# Substitutions in a minibinder against a bacterial DUF1364 protein

The target is a bacterial DUF1364 domain-containing protein.

Target sequence: MAKQTALTKAARGQECTVQLYPYCNGNPETTVLAHAPSEMKGMGIKSPDYWGADCCSACHDIIDGRMQVKDISQDEIYRAHIRGVFRTLKRRIGQGLISVKGVK

Starting binder sequence: NINMENLSEEERKRILISIIEVKEEIFDKVADTIIKGKKLSKELKKVLKNSKKILRALGLYLVIGKGKVSFKELYNKRMKAYKLLEEIKNQ

Co-folded model of the target and the binder:
């Protein structure tokens, strides 16, 4: 089982990958891993830690609906969140925290 | 057609990133279509369905190391998704 704390802890100090301007605050000290909906939820599995975006507090509030913004549609918010997931996944691979098991 | 048995760690990293980039590109095309208020074509729907299967296989493989498919099978799914994406670009 992958350590949830290792992947979520790796978000701290990272630049926000969601970047919903002009609301994004750019403060890496606020960055958390914001989990996104995944296809695995259909099997009773919650979104795994690799399916989340390093996300500043401001963008996170928008994604979770705690902050309503009229100038950015829900489709655009979802697009930004998922782009953040791909960016974060590539970041974690580069950091060596996510790797692929080889088959010989 | 790539021999997957003797890949270096760096080659494995590059292949994994390329798989993610194909999925990112598929997602961007779907998202752009929806945001512009357009209907998804039958071809793009097929690509999206295939990418969901790839995403699920990749996710299980990455998290628990016991995914339902081997890394070789993930690579092959990447090639299929890439070919479908190229067909859409040429429409």

However plausible, the structures and binding effects described here are computed, not measured.

## 1. Phe27Leu, Asp32Gln and Tyr61Arg

With Phe27Leu, Asp32Gln and Tyr61Arg in the binder, predicted affinity falls sharply. Originally, Phe27 lies against target Tyr78, Arg79, Ile82 and Phe86, while Asp32 only grazes Arg79. Binder Tyr61 meets target Val100 and Lys101, hydrogen-bonding to the latter's backbone. The variant cannot be placed reliably on the target. Losing two aromatic rings is a plausible cause, but no substitution is isolated.

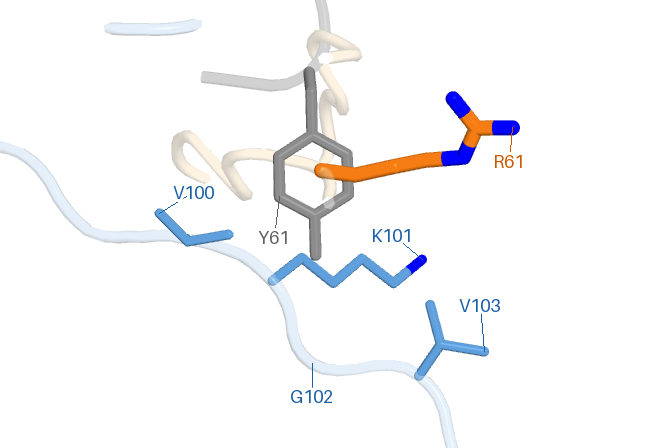
Tyr61Arg overlaid on the earlier pose, with the old side chain gray, the new one orange and target Val100 to Val103 blue. In every panel, a dashed line is a polar contact in that particular model; only those that persist from model to model count as bonds in the text.

## 2. Ala31Met

The Ala31Met variant is expected to be a stronger binder. In the binder's first helix, alanine reaches only target Arg79, whereas methionine also reaches Asp75 and Tyr78. Its long, flexible side chain probably covers surface that a methyl group leaves exposed. This variant becomes the parent sequence, on which subsequent substitutions are made.

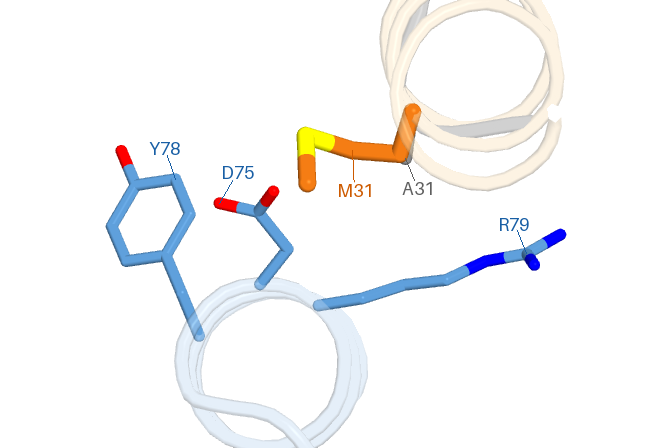
Ala31Met beside target Asp75, Tyr78 and Arg79.

## 3. Glu24Val, Phe27Tyr and Tyr61Arg

Combining Glu24Val, Phe27Tyr and Tyr61Arg is predicted to be severely damaging, and no dependable binding geometry emerges. Valine cannot reproduce Glu24's salt bridge to target Lys90, Tyr27 brings a hydroxyl to a closely packed site, and Arg61 puts a charge where a ring met target Val100. Any of these could contribute.

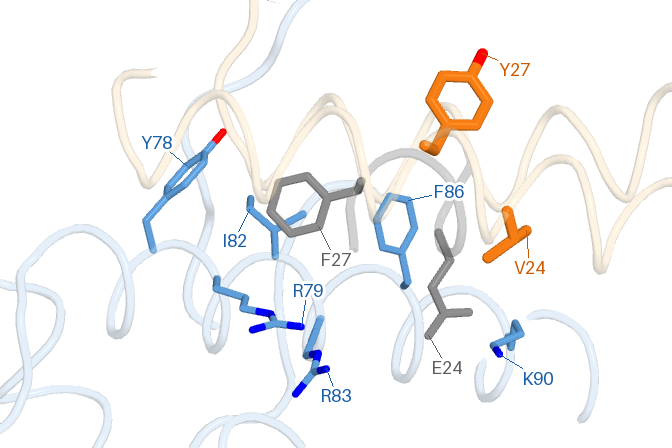
Phe27Tyr and Glu24Val overlaid on the earlier pose, near target Tyr78, Ile82, Phe86 and Lys90.

## 4. Glu21Lys

Glu21Lys comes out behind in the prediction. The first-helix glutamate forms a salt bridge with target Lys90, while lysine finds no lasting partner. Swapping an attractive charge for a repulsive one might matter, though a single substitution cannot establish that.

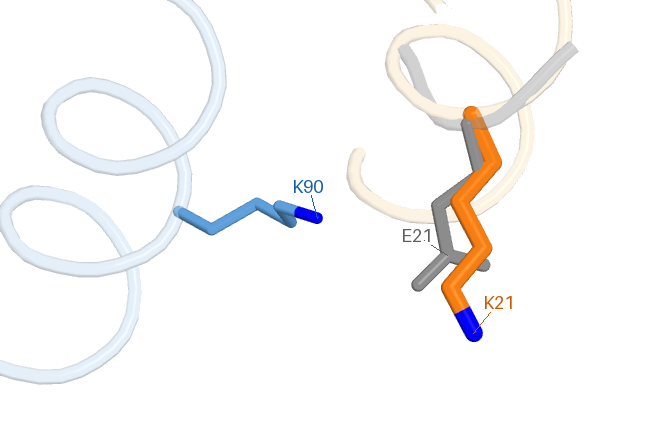
Glu21Lys with target Lys90.

## 5. Gly59Ala

Gly59Ala is predicted to be tolerated, without enough benefit to be kept. In the binder's second helix, glycine skims target Met40 and Tyr50, and alanine rests against Tyr50. Meanwhile, binder Arg12 loses target Val103, so the small gain and loss may cancel.

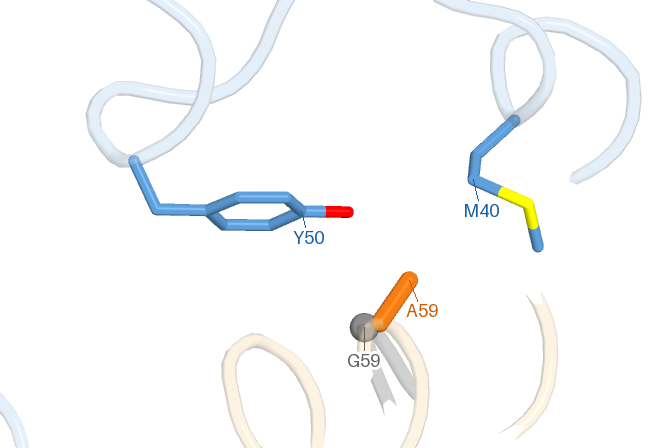
Gly59Ala near target Met40 and Tyr50.

## 6. Ile34Ser, Leu62Ser and Val63Pro

Together, Ile34Ser, Leu62Ser and Val63Pro are expected to give a weaker binder. The old side chains touch target Asp75 (faintly), Ile98 and Tyr50, respectively, and none of the replacements holds a contact. The binder shifts, and its Ile35 leaves target Arg79. Reduced hydrophobic surface and a proline in the second helix are both reasonable suspects.

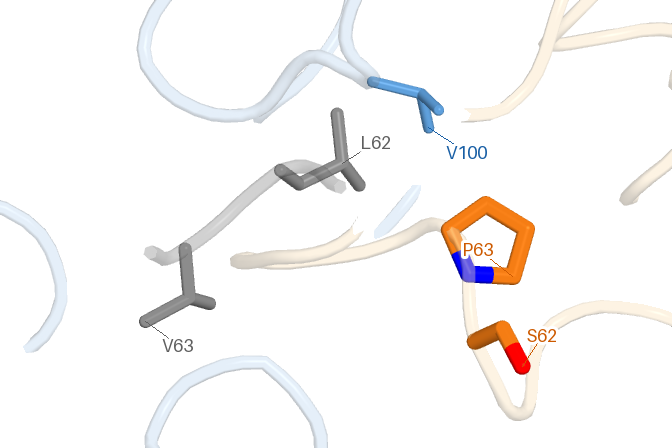
Leu62Ser and Val63Pro near target Val100, with the old binder overlaid on the new pose.

## 7. Lys52Arg

Lys52Arg leaves predicted affinity about level and is not carried forward. Both long, positive side chains lie against target Glu39, which may make them interchangeable. Elsewhere, binder Leu55 picks up that same glutamate, while binder Arg12 loses target Val103.

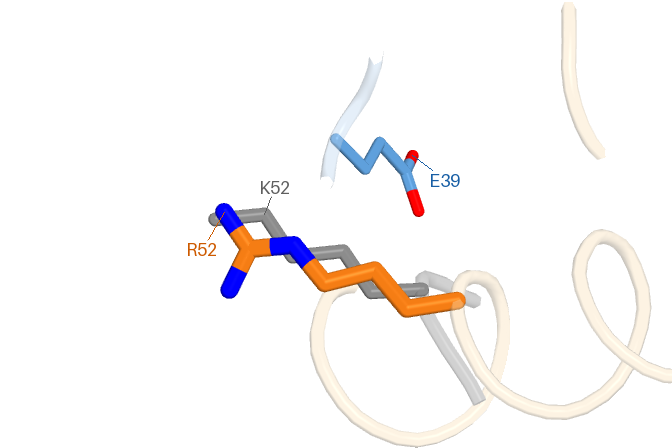
Lys52Arg beside target Glu39.

## 8. Lys23Pro

Predicted affinity falls steeply with Lys23Pro. The lysine rests on target Phe86, but the variant has no convincing placement. Proline lacks the backbone NH needed for helical hydrogen bonding, so it probably distorts the first helix, which carries much of the interface.

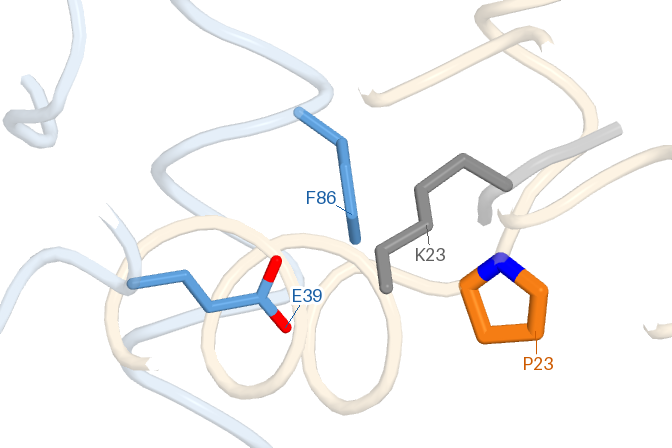
Lys23Pro overlaid on the earlier pose, with target Glu39 and Phe86.

## 9. Ile20Phe, Met31Asp and Leu62Glu

The variant carrying Ile20Phe, Met31Asp and Leu62Glu comes out far behind in the prediction, with no trustworthy complex. Binder Ile20 fits against target Phe86, Leu89 and Lys90, where a ring may be too bulky. The other substitutions put acids where nonpolar side chains met target Asp75 and Ile98, respectively. Their individual effects cannot be separated.

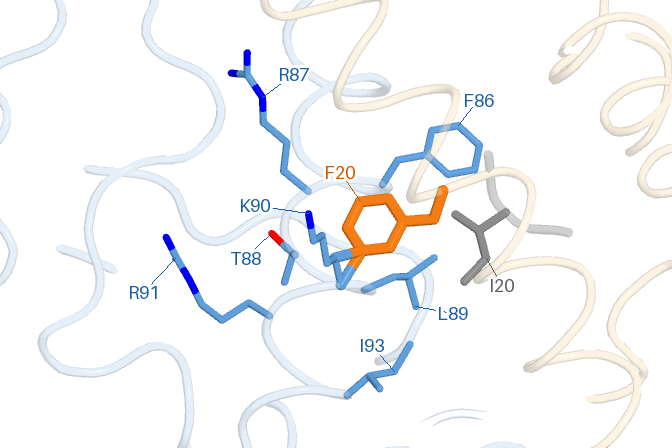
Ile20Phe among target Phe86, Leu89, Lys90 and Ile93.

## 10. Glu21Arg

Glu21Arg is predicted to be roughly neutral, and the parent sequence stays. Arginine gives up the salt bridge and merely brushes target Lys90. Charge reversal alone therefore cannot explain the Glu21Lys result, and the contacts do not settle why the two differ.

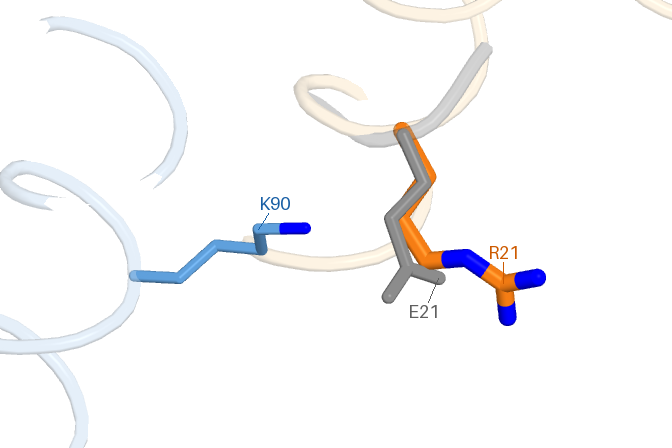
Glu21Arg with target Lys90.

## 11. Tyr61Phe

With Tyr61Phe, predicted affinity rises, and the substitution joins Ala31Met in the parent sequence. Either ring reaches from the second helix to target Val100, so the contacts do not explain the gain. Removing the hydroxyl may simply suit this nonpolar neighbor.

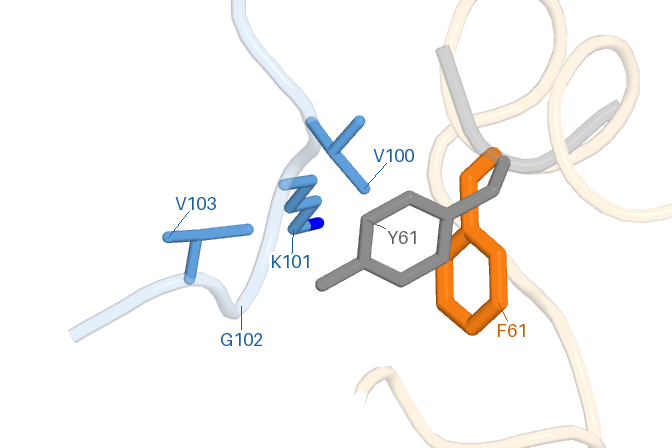
Tyr61Phe alongside target Val100 to Val103.

## 12. Ile20Thr

Ile20Thr is expected to make a much weaker binder. Isoleucine nestles against target Phe86, Leu89 and Lys90, whereas the threonine variant cannot be positioned with confidence. Both residues are beta-branched, so threonine's smaller size and polar hydroxyl are the likely problems.

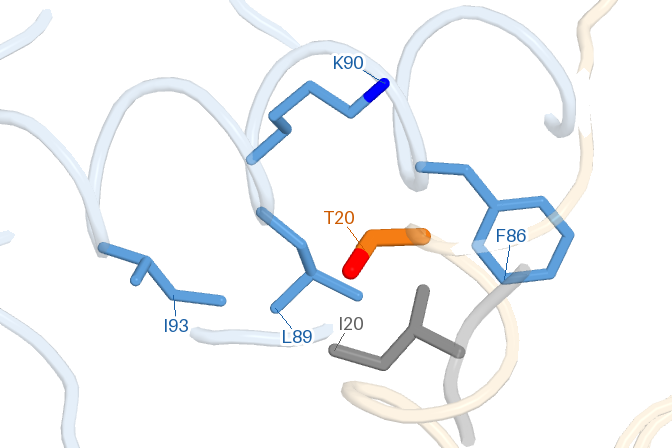
Ile20Thr near target Phe86, Leu89, Lys90 and Ile93.

## 13. Leu55Phe, Val63Glu and Phe71Leu

The combination of Leu55Phe, Val63Glu and Phe71Leu is predicted to be advantageous, and all three enter the parent sequence. Phe55 keeps leucine's contact with target Trp51 and adds Leu89. Glu63, like valine, lies against target Tyr50, and neither residue at binder position 71 holds a contact. Binder Arg56 also gains target Met40, and binder Lys68 gains target Lys101 and Val103. The larger ring at 55 may fill hydrophobic space, but the credit belongs to the set.

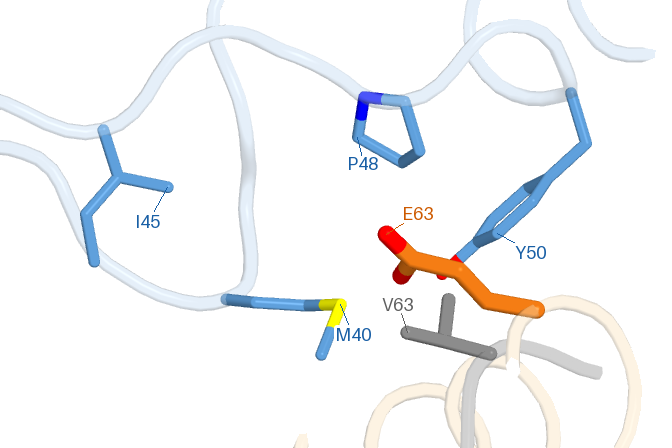
Val63Glu with target Met40, Ile45, Pro48 and Tyr50.

## 14. Ile20Thr

On the updated parent sequence, Ile20Thr again makes predicted affinity fall sharply. Isoleucine here contacts target Leu89 and Lys90, and its replacement leaves no reliable bound arrangement. The contacts gained elsewhere apparently cannot compensate.

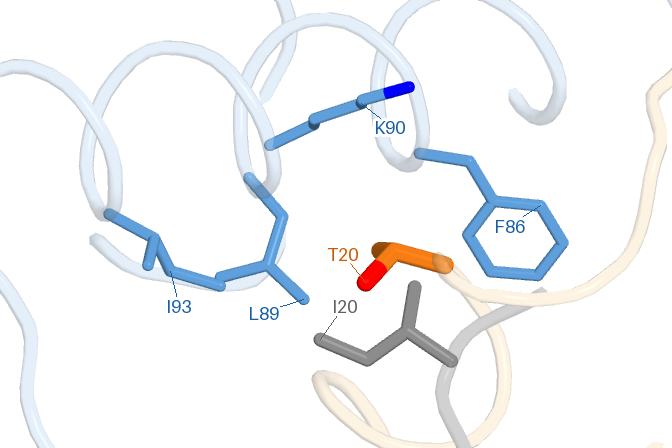
Ile20Thr beside target Phe86, Leu89, Lys90 and Ile93.

## 15. Glu21Ser

Glu21Ser comes out far behind in the prediction. The salt bridge to target Lys90 disappears and the binder moves. Its Lys23, Arg56 and Lys68 lose target Glu39, Met40 and Val103, respectively, although its Asp32 gains a salt bridge to target Arg79. Since arginine is tolerated in an earlier parent sequence, this wider rearrangement may matter more than the lost Lys90 pairing.

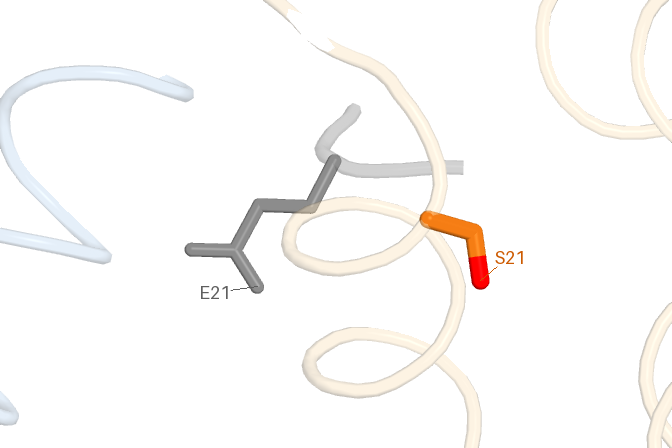
Glu21Ser with the old binder overlaid on the new pose and no target residue near enough to draw.

## 16. Leu16Met

Leu16Met is predicted to be highly damaging. The first-helix leucine touches both Ile93 and Val100 of the target, while the variant yields no credible placement. Methionine is also hydrophobic, which suggests that leucine's branched shape matters here.

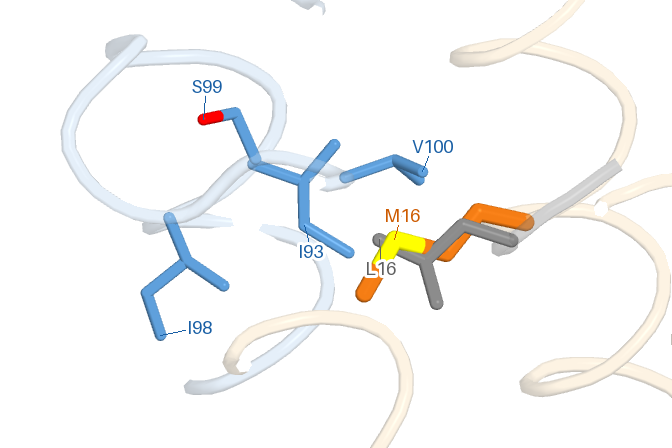
Leu16Met near target Ile93, Ile98, Ser99 and Val100.

## 17. Glu63Leu

A far weaker binder is expected from Glu63Leu. Leucine fails to keep glutamate's contact with target Tyr50. Binder Ile20 and Phe55 both lose target Leu89, with Phe55 gaining Phe86 instead, and binder Lys23 loses its salt bridge to target Glu39. Valine also reaches Tyr50 in earlier designs, so poor fit seems a likelier cause than hydrophobicity itself.

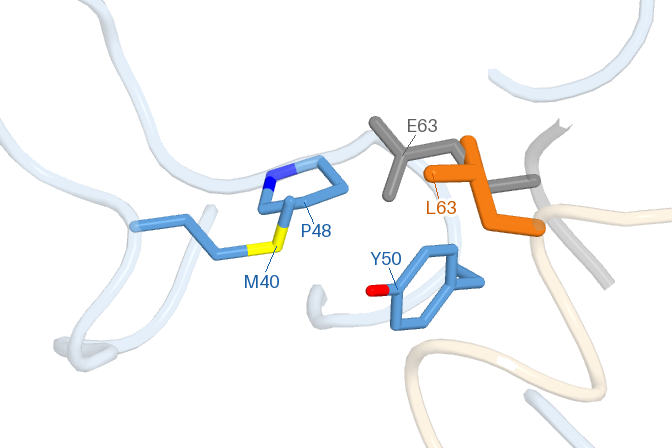
Glu63Leu with target Met40, Pro48 and Tyr50.

## 18. Phe27Tyr, Phe55Leu and Phe61Tyr

With Phe27Tyr, Phe55Leu and Phe61Tyr, predicted affinity falls a long way. Tyr27 loses target Arg79, Leu55 trades target Leu89 for Glu39, and Tyr61 loses a faint touch on target Val100. Binder Lys68 and Val69 also lose their packing against target Val100, Lys101 and Val103, while binder Asp32 gains a salt bridge to Arg79. Two substitutions reverse earlier accepted changes, so Phe27Tyr cannot be singled out.

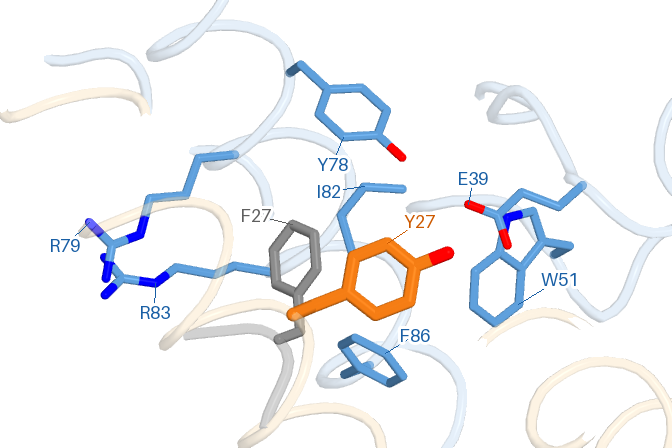
Phe27Tyr among target Tyr78, Arg79, Ile82 and Phe86.

## The final design and what the predictions favor

The best design is variant 13, carrying Ala31Met, Leu55Phe, Tyr61Phe, Val63Glu and Phe71Leu. It comes out far ahead of the starting binder in the prediction, with a confidently modelled interface.

Final binder sequence: NINMENLSEEERKRILISIIEVKEEIFDKVMDTIIKGKKLSKELKKVLKNSKKIFRALGLFLEIGKGKVSLKELYNKRMKAYKLLEEIKNQ

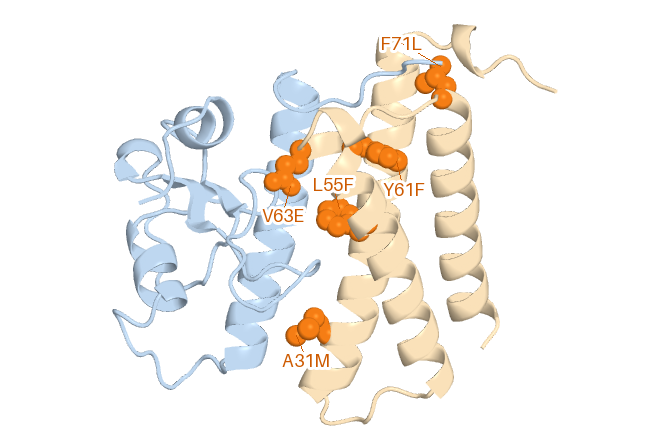
The final complex, with the target pale blue, the binder pale orange and side chains that differ from the start as orange spheres.

The predictions favor an unbroken first helix laying nonpolar side chains along the target helix that includes Tyr78, Phe86 and Ile93. Single substitutions support leucine at binder position 16, isoleucine at 20 and methionine at 31. Binder Phe27 contacts this surface broadly, though it is never changed alone. Alongside, binder Glu21 and Glu24 pair with target Lys90, and binder Lys23 with target Glu39.

On the second helix, the predictions favor phenylalanine over tyrosine at 61 and glutamate over leucine at 63. Binder Phe55, against target Trp51 and Leu89, and binder Leu62, against target Tyr50 and Ile98, have support only from combined substitutions. The changes to avoid are proline within the first helix, methionine at 16, a smaller polar residue at 20, serine or lysine at 21, and leucine at 63.